Scientist: The target is a tail fiber assembly protein from Vibrionaceae, possibly one domain of it: MKTAYAFHPQTLIFTGAVPVALIAGYPDYIKPRFALWEPVPAHDTETQQCRADLESQTWIVEAKPIEVTAYHKATQAENVFSDASEVTDDYTLVKPQTRFDEWDPALDAWVTNETNQYQHQVAAITDQRRAAYGRISDPLYMEAHRLTRQGREVEAEEYALQADAAVQKIKADHPWPTPPGAA

The starting design is a 66-residue minibinder: MKNYYVLKFTFKENGLVLEYSKVFQVSEEELEEYVEIWIEFAKKWEDDATPEVVIEEFESEEEALQ

Predicted starting complex, target first:
Amino acid sequence: MKTAYAFHPQTLIFTGAVPVALIAGYPDYIKPRFALWEPVPAHDTETQQCRADLESQTWIVEAKPIEVTAYHKATQAENVFSDASEVTDDYTLVKPQTRFDEWDPALDAWVTNETNQYQHQVAAITDQRRAAYGRISDPLYMEAHRLTRQGREVEAEEYALQADAAVQKIKADHPWPTPPGAA
Amino acid sequence: MKNYYVLKFTFKENGLVLEYSKVFQVSEEELEEYVEIWIEFAKKWEDDATPEVVIEEFESEEEALQ
């Protein structure tokens, strides 16, 4: 019984030891197709790997590749690289804090575009208020108007007061954000 | 005859432009009253600020909603 040390056919990385039996009638053991007879050297299996060198029929101990997550400087797109050496200059290892972060090469850092962030928040709140006005307060104002046209002023005022209260609640439910730079 | 009208209300506050729109199907005779009513309603939206108002007329709802 002899031990061969197998490697992956494409990566050449050690995959494990395999027993090889002597075939009856043969003078010597037959080496498996993707393997070496040389044992893998001592190495730290948590941080290192062994790569077969087919020319020398020996092992090369090298650091395991460690996947890294990096972020495209222009788009913030996330990409997982198989090793730190593969990260191109278009990417940074620093995660952006907000979607409004812009890469500043002079600072080597993300800088939040607070004006764009604020404008986006205001637009969203405006849309939310507009939808709520159309759903709640606007119909109440229109009913008050219809009743006024009919000479039913007391009933009209009751609807107008309800509409006023609804507007105040809508504003309270969708407050404006603080502008950037305000103290 | 009734046409589709889009009233666009624009408020300018602190360097920001806030735009609201409202679509109506009314006659030309009714339009003036609806414009007056909705200007008063719109003043409620932004703390009694008077908006700029632009009125656009369309033959169909599809065109008005674009």

Where do they meet?

Colleague: On a mostly helical surface. The binder's strands face target residues including Tyr118, Val122, Thr126 and Trp176, while its helix runs past Tyr133, Asp138, Tyr141, Met142 and His145. Every residue we discuss numbered above 100 is the target's, and the rest are the binder's. All structures and outcomes here are computed predictions, not measurements.

Scientist: The first trial changes glutamate 13 to valine and tryptophan 45 to glutamine. What happens?

Colleague: It comes out ahead in the prediction and becomes the template, the design that further changes build on and are compared with. Glu13 has no steady contact, whereas Val13, on the first strand, rests against hydrophobic Val122 and Trp176. On the helix, Gln45 preserves tryptophan's hydrogen bonds, including one to Asp138, and adds contact with Val167. Either change could be responsible.

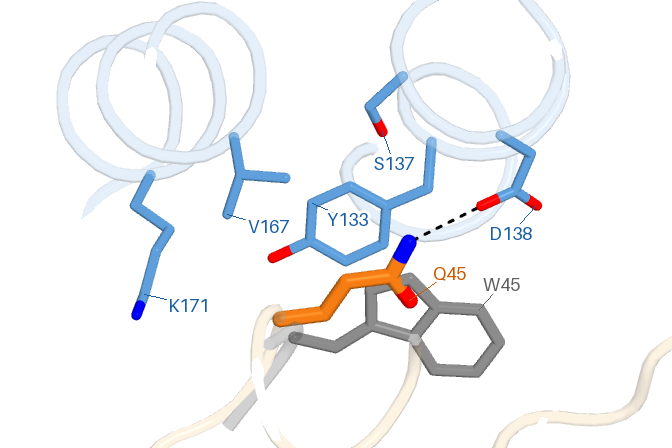
Tryptophan 45 to glutamine near Tyr133, Asp138 and Val167, with the old side chain gray, the new orange and target residues blue. Throughout, dashed lines are the polar contacts of just the one model drawn; the text follows the consensus of the predictions, so the two can differ.

Scientist: What about phenylalanine 11 to leucine, valine 13 to glutamate, tryptophan 38 to phenylalanine and glutamine 45 to arginine?

Colleague: That scores far below the template. The binder cannot be placed reliably, so its new contacts are unknown. Disturbing both Phe11 and Val13, which cover Trp176, may contribute.

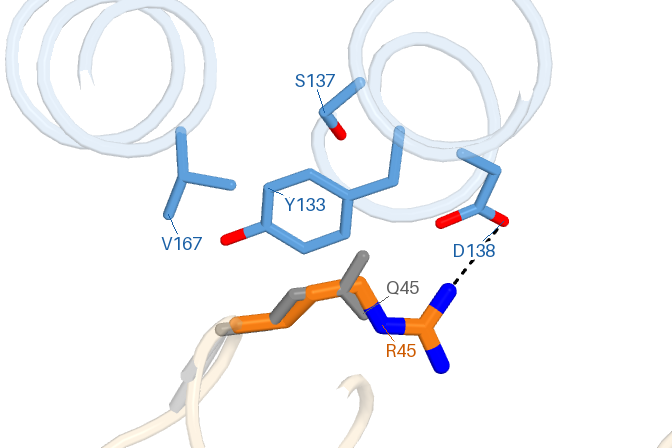
Glutamine 45 to arginine, near target Tyr133, Asp138 and Val167.

Scientist: And phenylalanine 41 to tyrosine with glutamine 45 to tyrosine?

Colleague: It scores about level, so the template stays. Tyr41 gains a hydrogen bond to the backbone of Tyr141 but gives up Met142. Tyr45 reproduces glutamine's contacts, suggesting that differently shaped side chains can serve there.

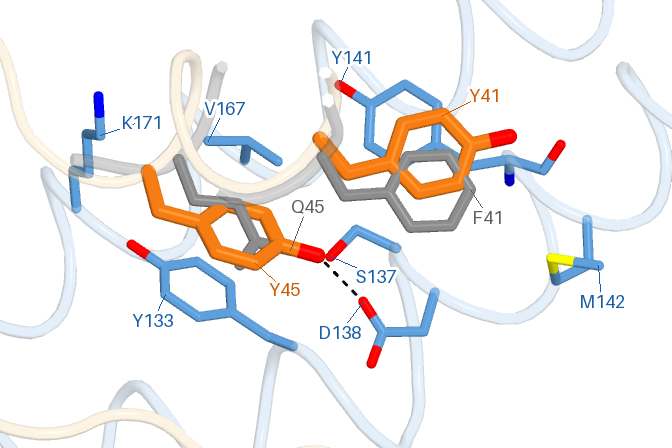
Phenylalanine 41 and glutamine 45 to tyrosine, near target Tyr133, Asp138 and Tyr141.

Scientist: Valine 13 to serine and lysine 44 to histidine?

Colleague: The pair falls far behind in the prediction, with no dependable bound structure. Serine offers Val122 and Trp176 little hydrophobic surface, and histidine probably cannot replace the salt bridge from Lys44 to Asp164.

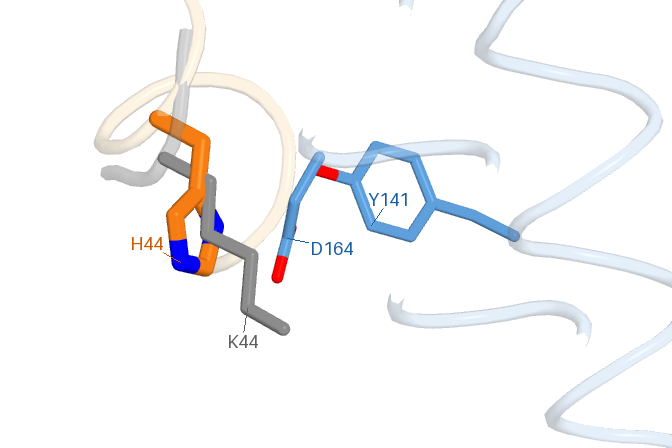
Lysine 44 to histidine, beside target Tyr141 and Asp164.

Scientist: How do phenylalanine 41 to methionine and valine 53 to proline fare?

Colleague: They score above the template, and both carry forward. Flexible Met41 lies against Asp138 and Tyr141, where phenylalanine meets Tyr141 and Met142, and the backbone of Lys44 gains a hydrogen bond to Lys171. Position 53 makes no lasting target contact either way. Proline might stiffen its loop, but the contacts do not settle the cause.

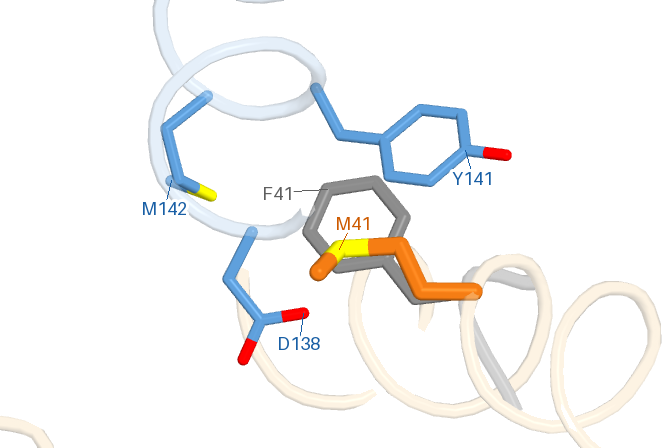
Phenylalanine 41 to methionine, with target Asp138, Tyr141 and Met142.

Scientist: Valine 13 to alanine and isoleucine 37 to arginine?

Colleague: This is expected to be a weaker binder. Ala13 still reaches Trp176 but not Val122, and Arg37, on the helix, retains His145 but not Met142. Both changes thus remove hydrophobic contact, a plausible cost.

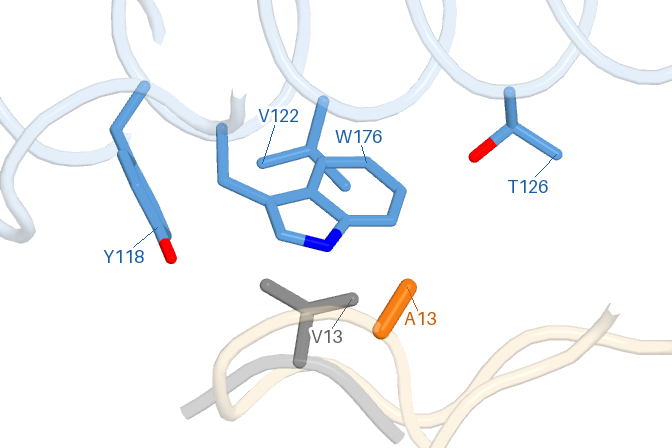
Valine 13 to alanine, near target Val122 and Trp176.

Scientist: Take valine 13 to tryptophan, serine 21 to tyrosine, isoleucine 37 to serine and methionine 41 to asparagine.

Colleague: Together they score below the template. Trp13 keeps valine's partners and adds a hydrogen bond to Tyr118, while Tyr21 finds no steady partner. Ser37 leaves Met142 and only grazes His145, and Asn41 loses Asp138. Thinner packing along the helix may outweigh the added bond.

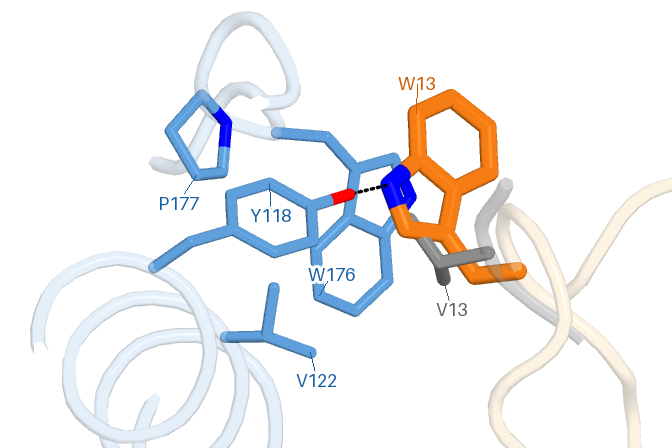
Valine 13 to tryptophan, among target Tyr118, Val122 and Trp176.

Scientist: What of valine 13 to proline, glutamate 33 to lysine, tyrosine 34 to tryptophan and isoleucine 37 to lysine?

Colleague: The prediction puts that far behind. Lys33 forfeits glutamate's salt bridge to Arg149 and hydrogen bond to His145. Lys37 loses Met142, though Trp34 contacts both Met142 and His145. Positive charge near Arg149 is probably unwelcome, and Pro13 may strain its strand despite retaining valine's contacts.

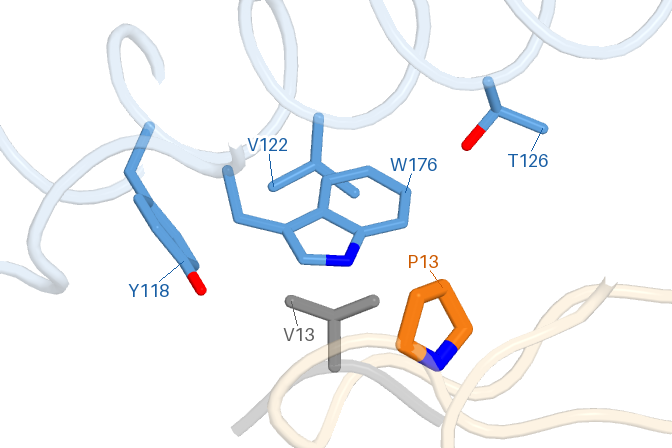
Valine 13 to proline, near target Val122 and Trp176.

Scientist: Tryptophan 38 to lysine and lysine 44 to valine?

Colleague: Weaker binding is expected. Lys38 only brushes Asp138, where tryptophan lays its broad ring. Val44 picks up Val167 but loses Tyr141 and the Asp164 salt bridge, contacts suited to lysine's long chain and charged tip.

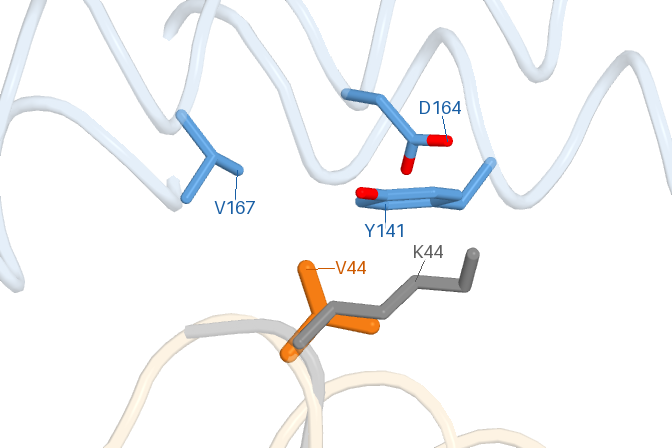
Lysine 44 to valine, with target Tyr141, Asp164 and Val167.

Scientist: How about phenylalanine 11 to threonine, leucine 18 to asparagine, tyrosine 20 to glutamate and lysine 22 to valine?

Colleague: This trial comes out behind. Thr11 loses Thr126 and Trp176, Asn18 loses Val122, and Val22 cannot pair with Asp138. Glu20 forms a salt bridge with Arg130, but apparently that does not compensate for stripping bulky side chains from the strands.

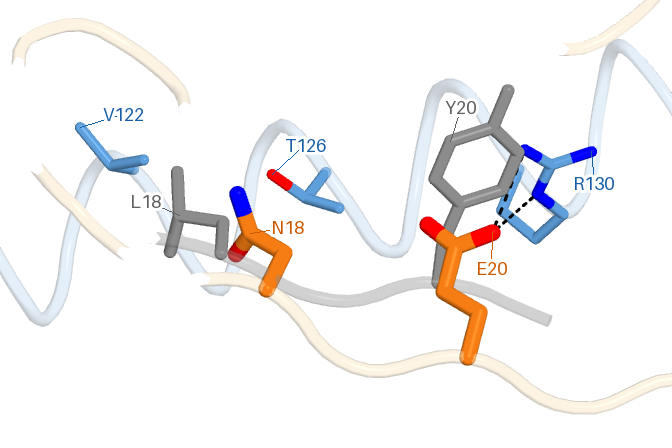
Tyrosine 20 to glutamate and leucine 18 to asparagine, facing target Val122, Thr126 and Arg130.

Scientist: Lysine 44 to glutamine with glutamine 45 to phenylalanine?

Colleague: It scores below the template. The backbone hydrogen bonds survive, but Gln44 gives up Tyr141 and Asp164. Phe45 loses Val167 and, lacking a side-chain donor, the hydrogen bond to Asp138.

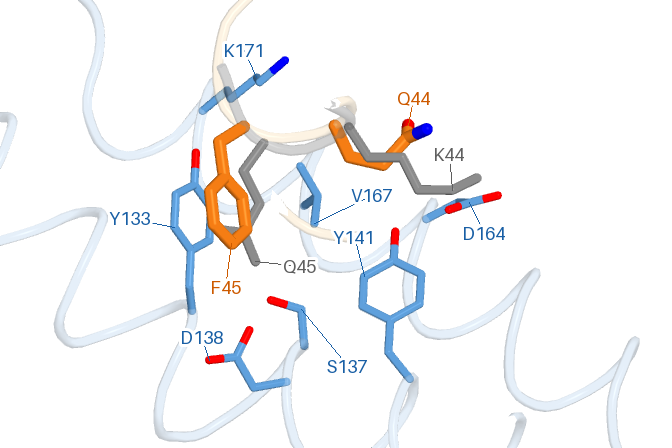
Lysine 44 to glutamine and glutamine 45 to phenylalanine, near target Asp138, Tyr141 and Asp164.

Scientist: And leucine 16 to tryptophan with lysine 44 to tryptophan?

Colleague: A much weaker binder is predicted, with no trustworthy placement. Leucine sits against Tyr118, Gln119 and Val122, where tryptophan may be too bulky, and Trp44 has no charge to offer Asp164.

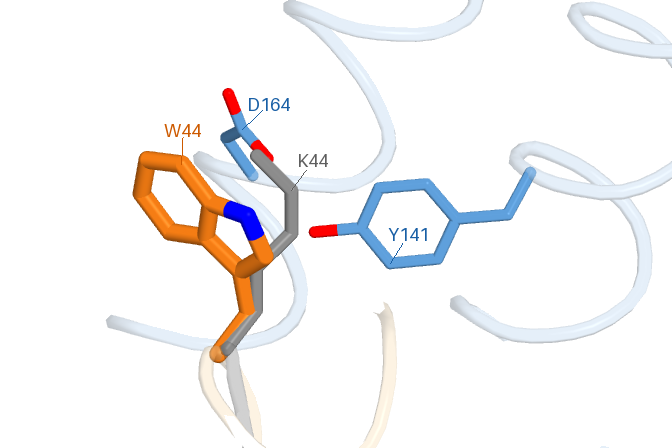
Lysine 44 to tryptophan, beside target Tyr141 and Asp164.

Scientist: Valine 13 to tryptophan, now with isoleucine 37 to glutamine?

Colleague: That lands behind the template. Trp13 stays on Trp176 but trades Val122 for Tyr118, and neighboring Asn14 loses Pro179. Gln37 holds His145 without Met142, echoing the earlier polar replacements.

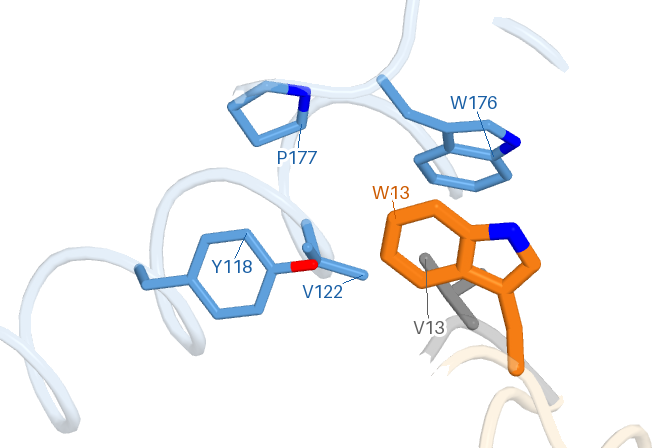
Valine 13 to tryptophan, with target Tyr118, Val122 and Trp176.

Scientist: What follows from phenylalanine 11 to isoleucine, leucine 16 to tyrosine, tyrosine 34 to threonine and isoleucine 37 to threonine?

Colleague: The design scores below the template. Ile11 loses Trp176, Tyr16 loses Val122, and neither threonine packs properly against Met142. A new hydrogen bond from Thr37 to His145 seems insufficient to offset this.

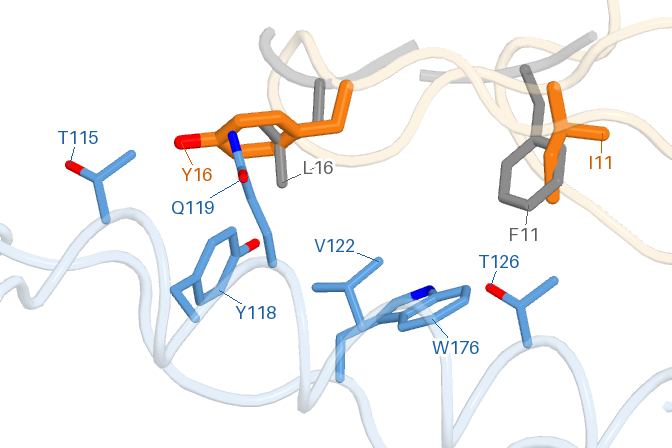
Leucine 16 to tyrosine and phenylalanine 11 to isoleucine, near target Tyr118, Val122, Thr126 and Trp176.

Scientist: Leucine 18 to aspartate and glutamate 33 to valine?

Colleague: They come out behind in the prediction. Asp18 exchanges Val122 for a salt bridge to Arg130. Val33 still touches His145 but loses the hydrogen bond to it and the salt bridge to Arg149, which may be the greater cost.

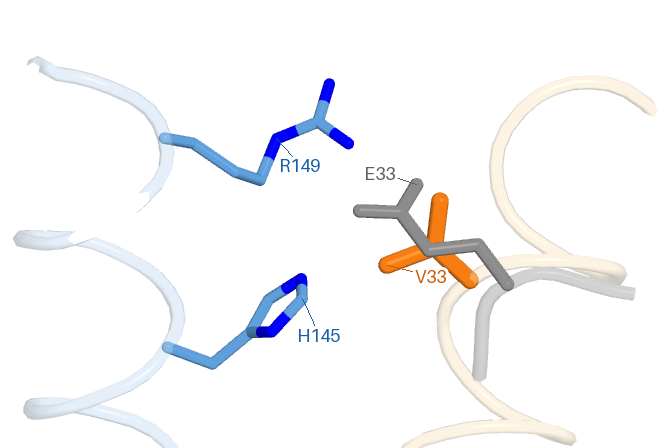
Glutamate 33 to valine, beside target His145 and Arg149.

Scientist: And leucine 16 to valine, leucine 18 to alanine, lysine 22 to threonine and isoleucine 37 to leucine?

Colleague: This is expected to be a stronger binder, and it becomes the template. Val16 and Leu37 retain their predecessors' partners, while Ala18 makes only glancing contact and Thr22 drops the Asp138 salt bridge. Elsewhere, Tyr20 gains Thr126, and Trp38 and Met41 gain Met142. Smaller strand residues may let the binder settle closer, though no single change can be credited.

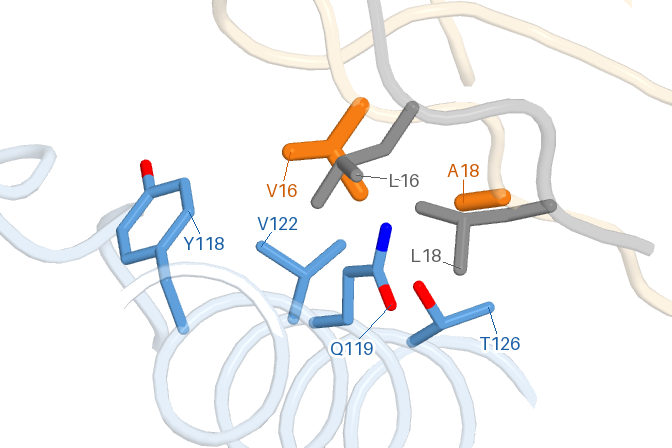
Leucine 16 to valine and leucine 18 to alanine, facing target Tyr118, Gln119, Val122 and Thr126.

Scientist: Which design is best overall?

Colleague: That one, which scores far above the start and has a confidently predicted interface: MKNYYVLKFTFKVNGVVAEYSTVFQVSEEELEEYVELWIEMAKKQEDDATPEPVIEEFESEEEALQ

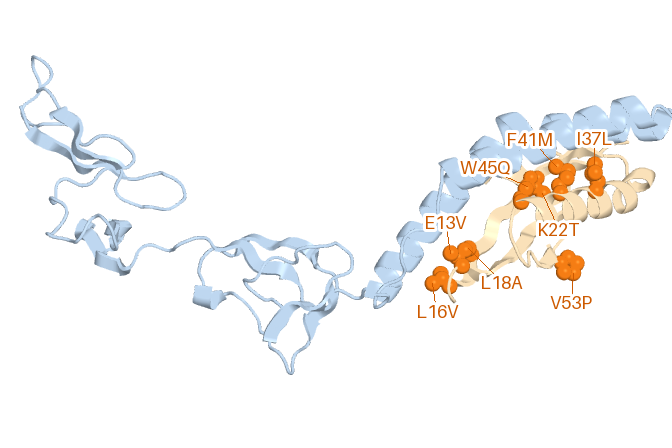
The final complex, with the target pale blue, the binder pale orange and side chains differing from the start as orange spheres.

Scientist: So what does this target want from a binder?

Colleague: The changes come in groups, so individual preferences are inferred. On the strands, the predictions favor aromatic Phe11 and compact, hydrophobic Val13 against Trp176, a modest aliphatic residue at 16 against Tyr118 and Val122, and Tyr20 over Thr126 and Arg130. On the helix, they favor nonpolar cover for Met142 from leucine or isoleucine at 37, Trp38 and Met41. Around that belong polar partners: Glu33 for His145 and Arg149, Lys44 for Asp164, and a hydrogen-bond donor such as Gln45 for Asp138.

The predictions disfavor designs with polar residues at 37, large rings at 16, smaller residues at 11, or loss of the charges at 33 and 44. The salt bridge from 22 appears dispensable, and a new polar contact seems a poor trade for hydrophobic packing on Trp176 or Met142.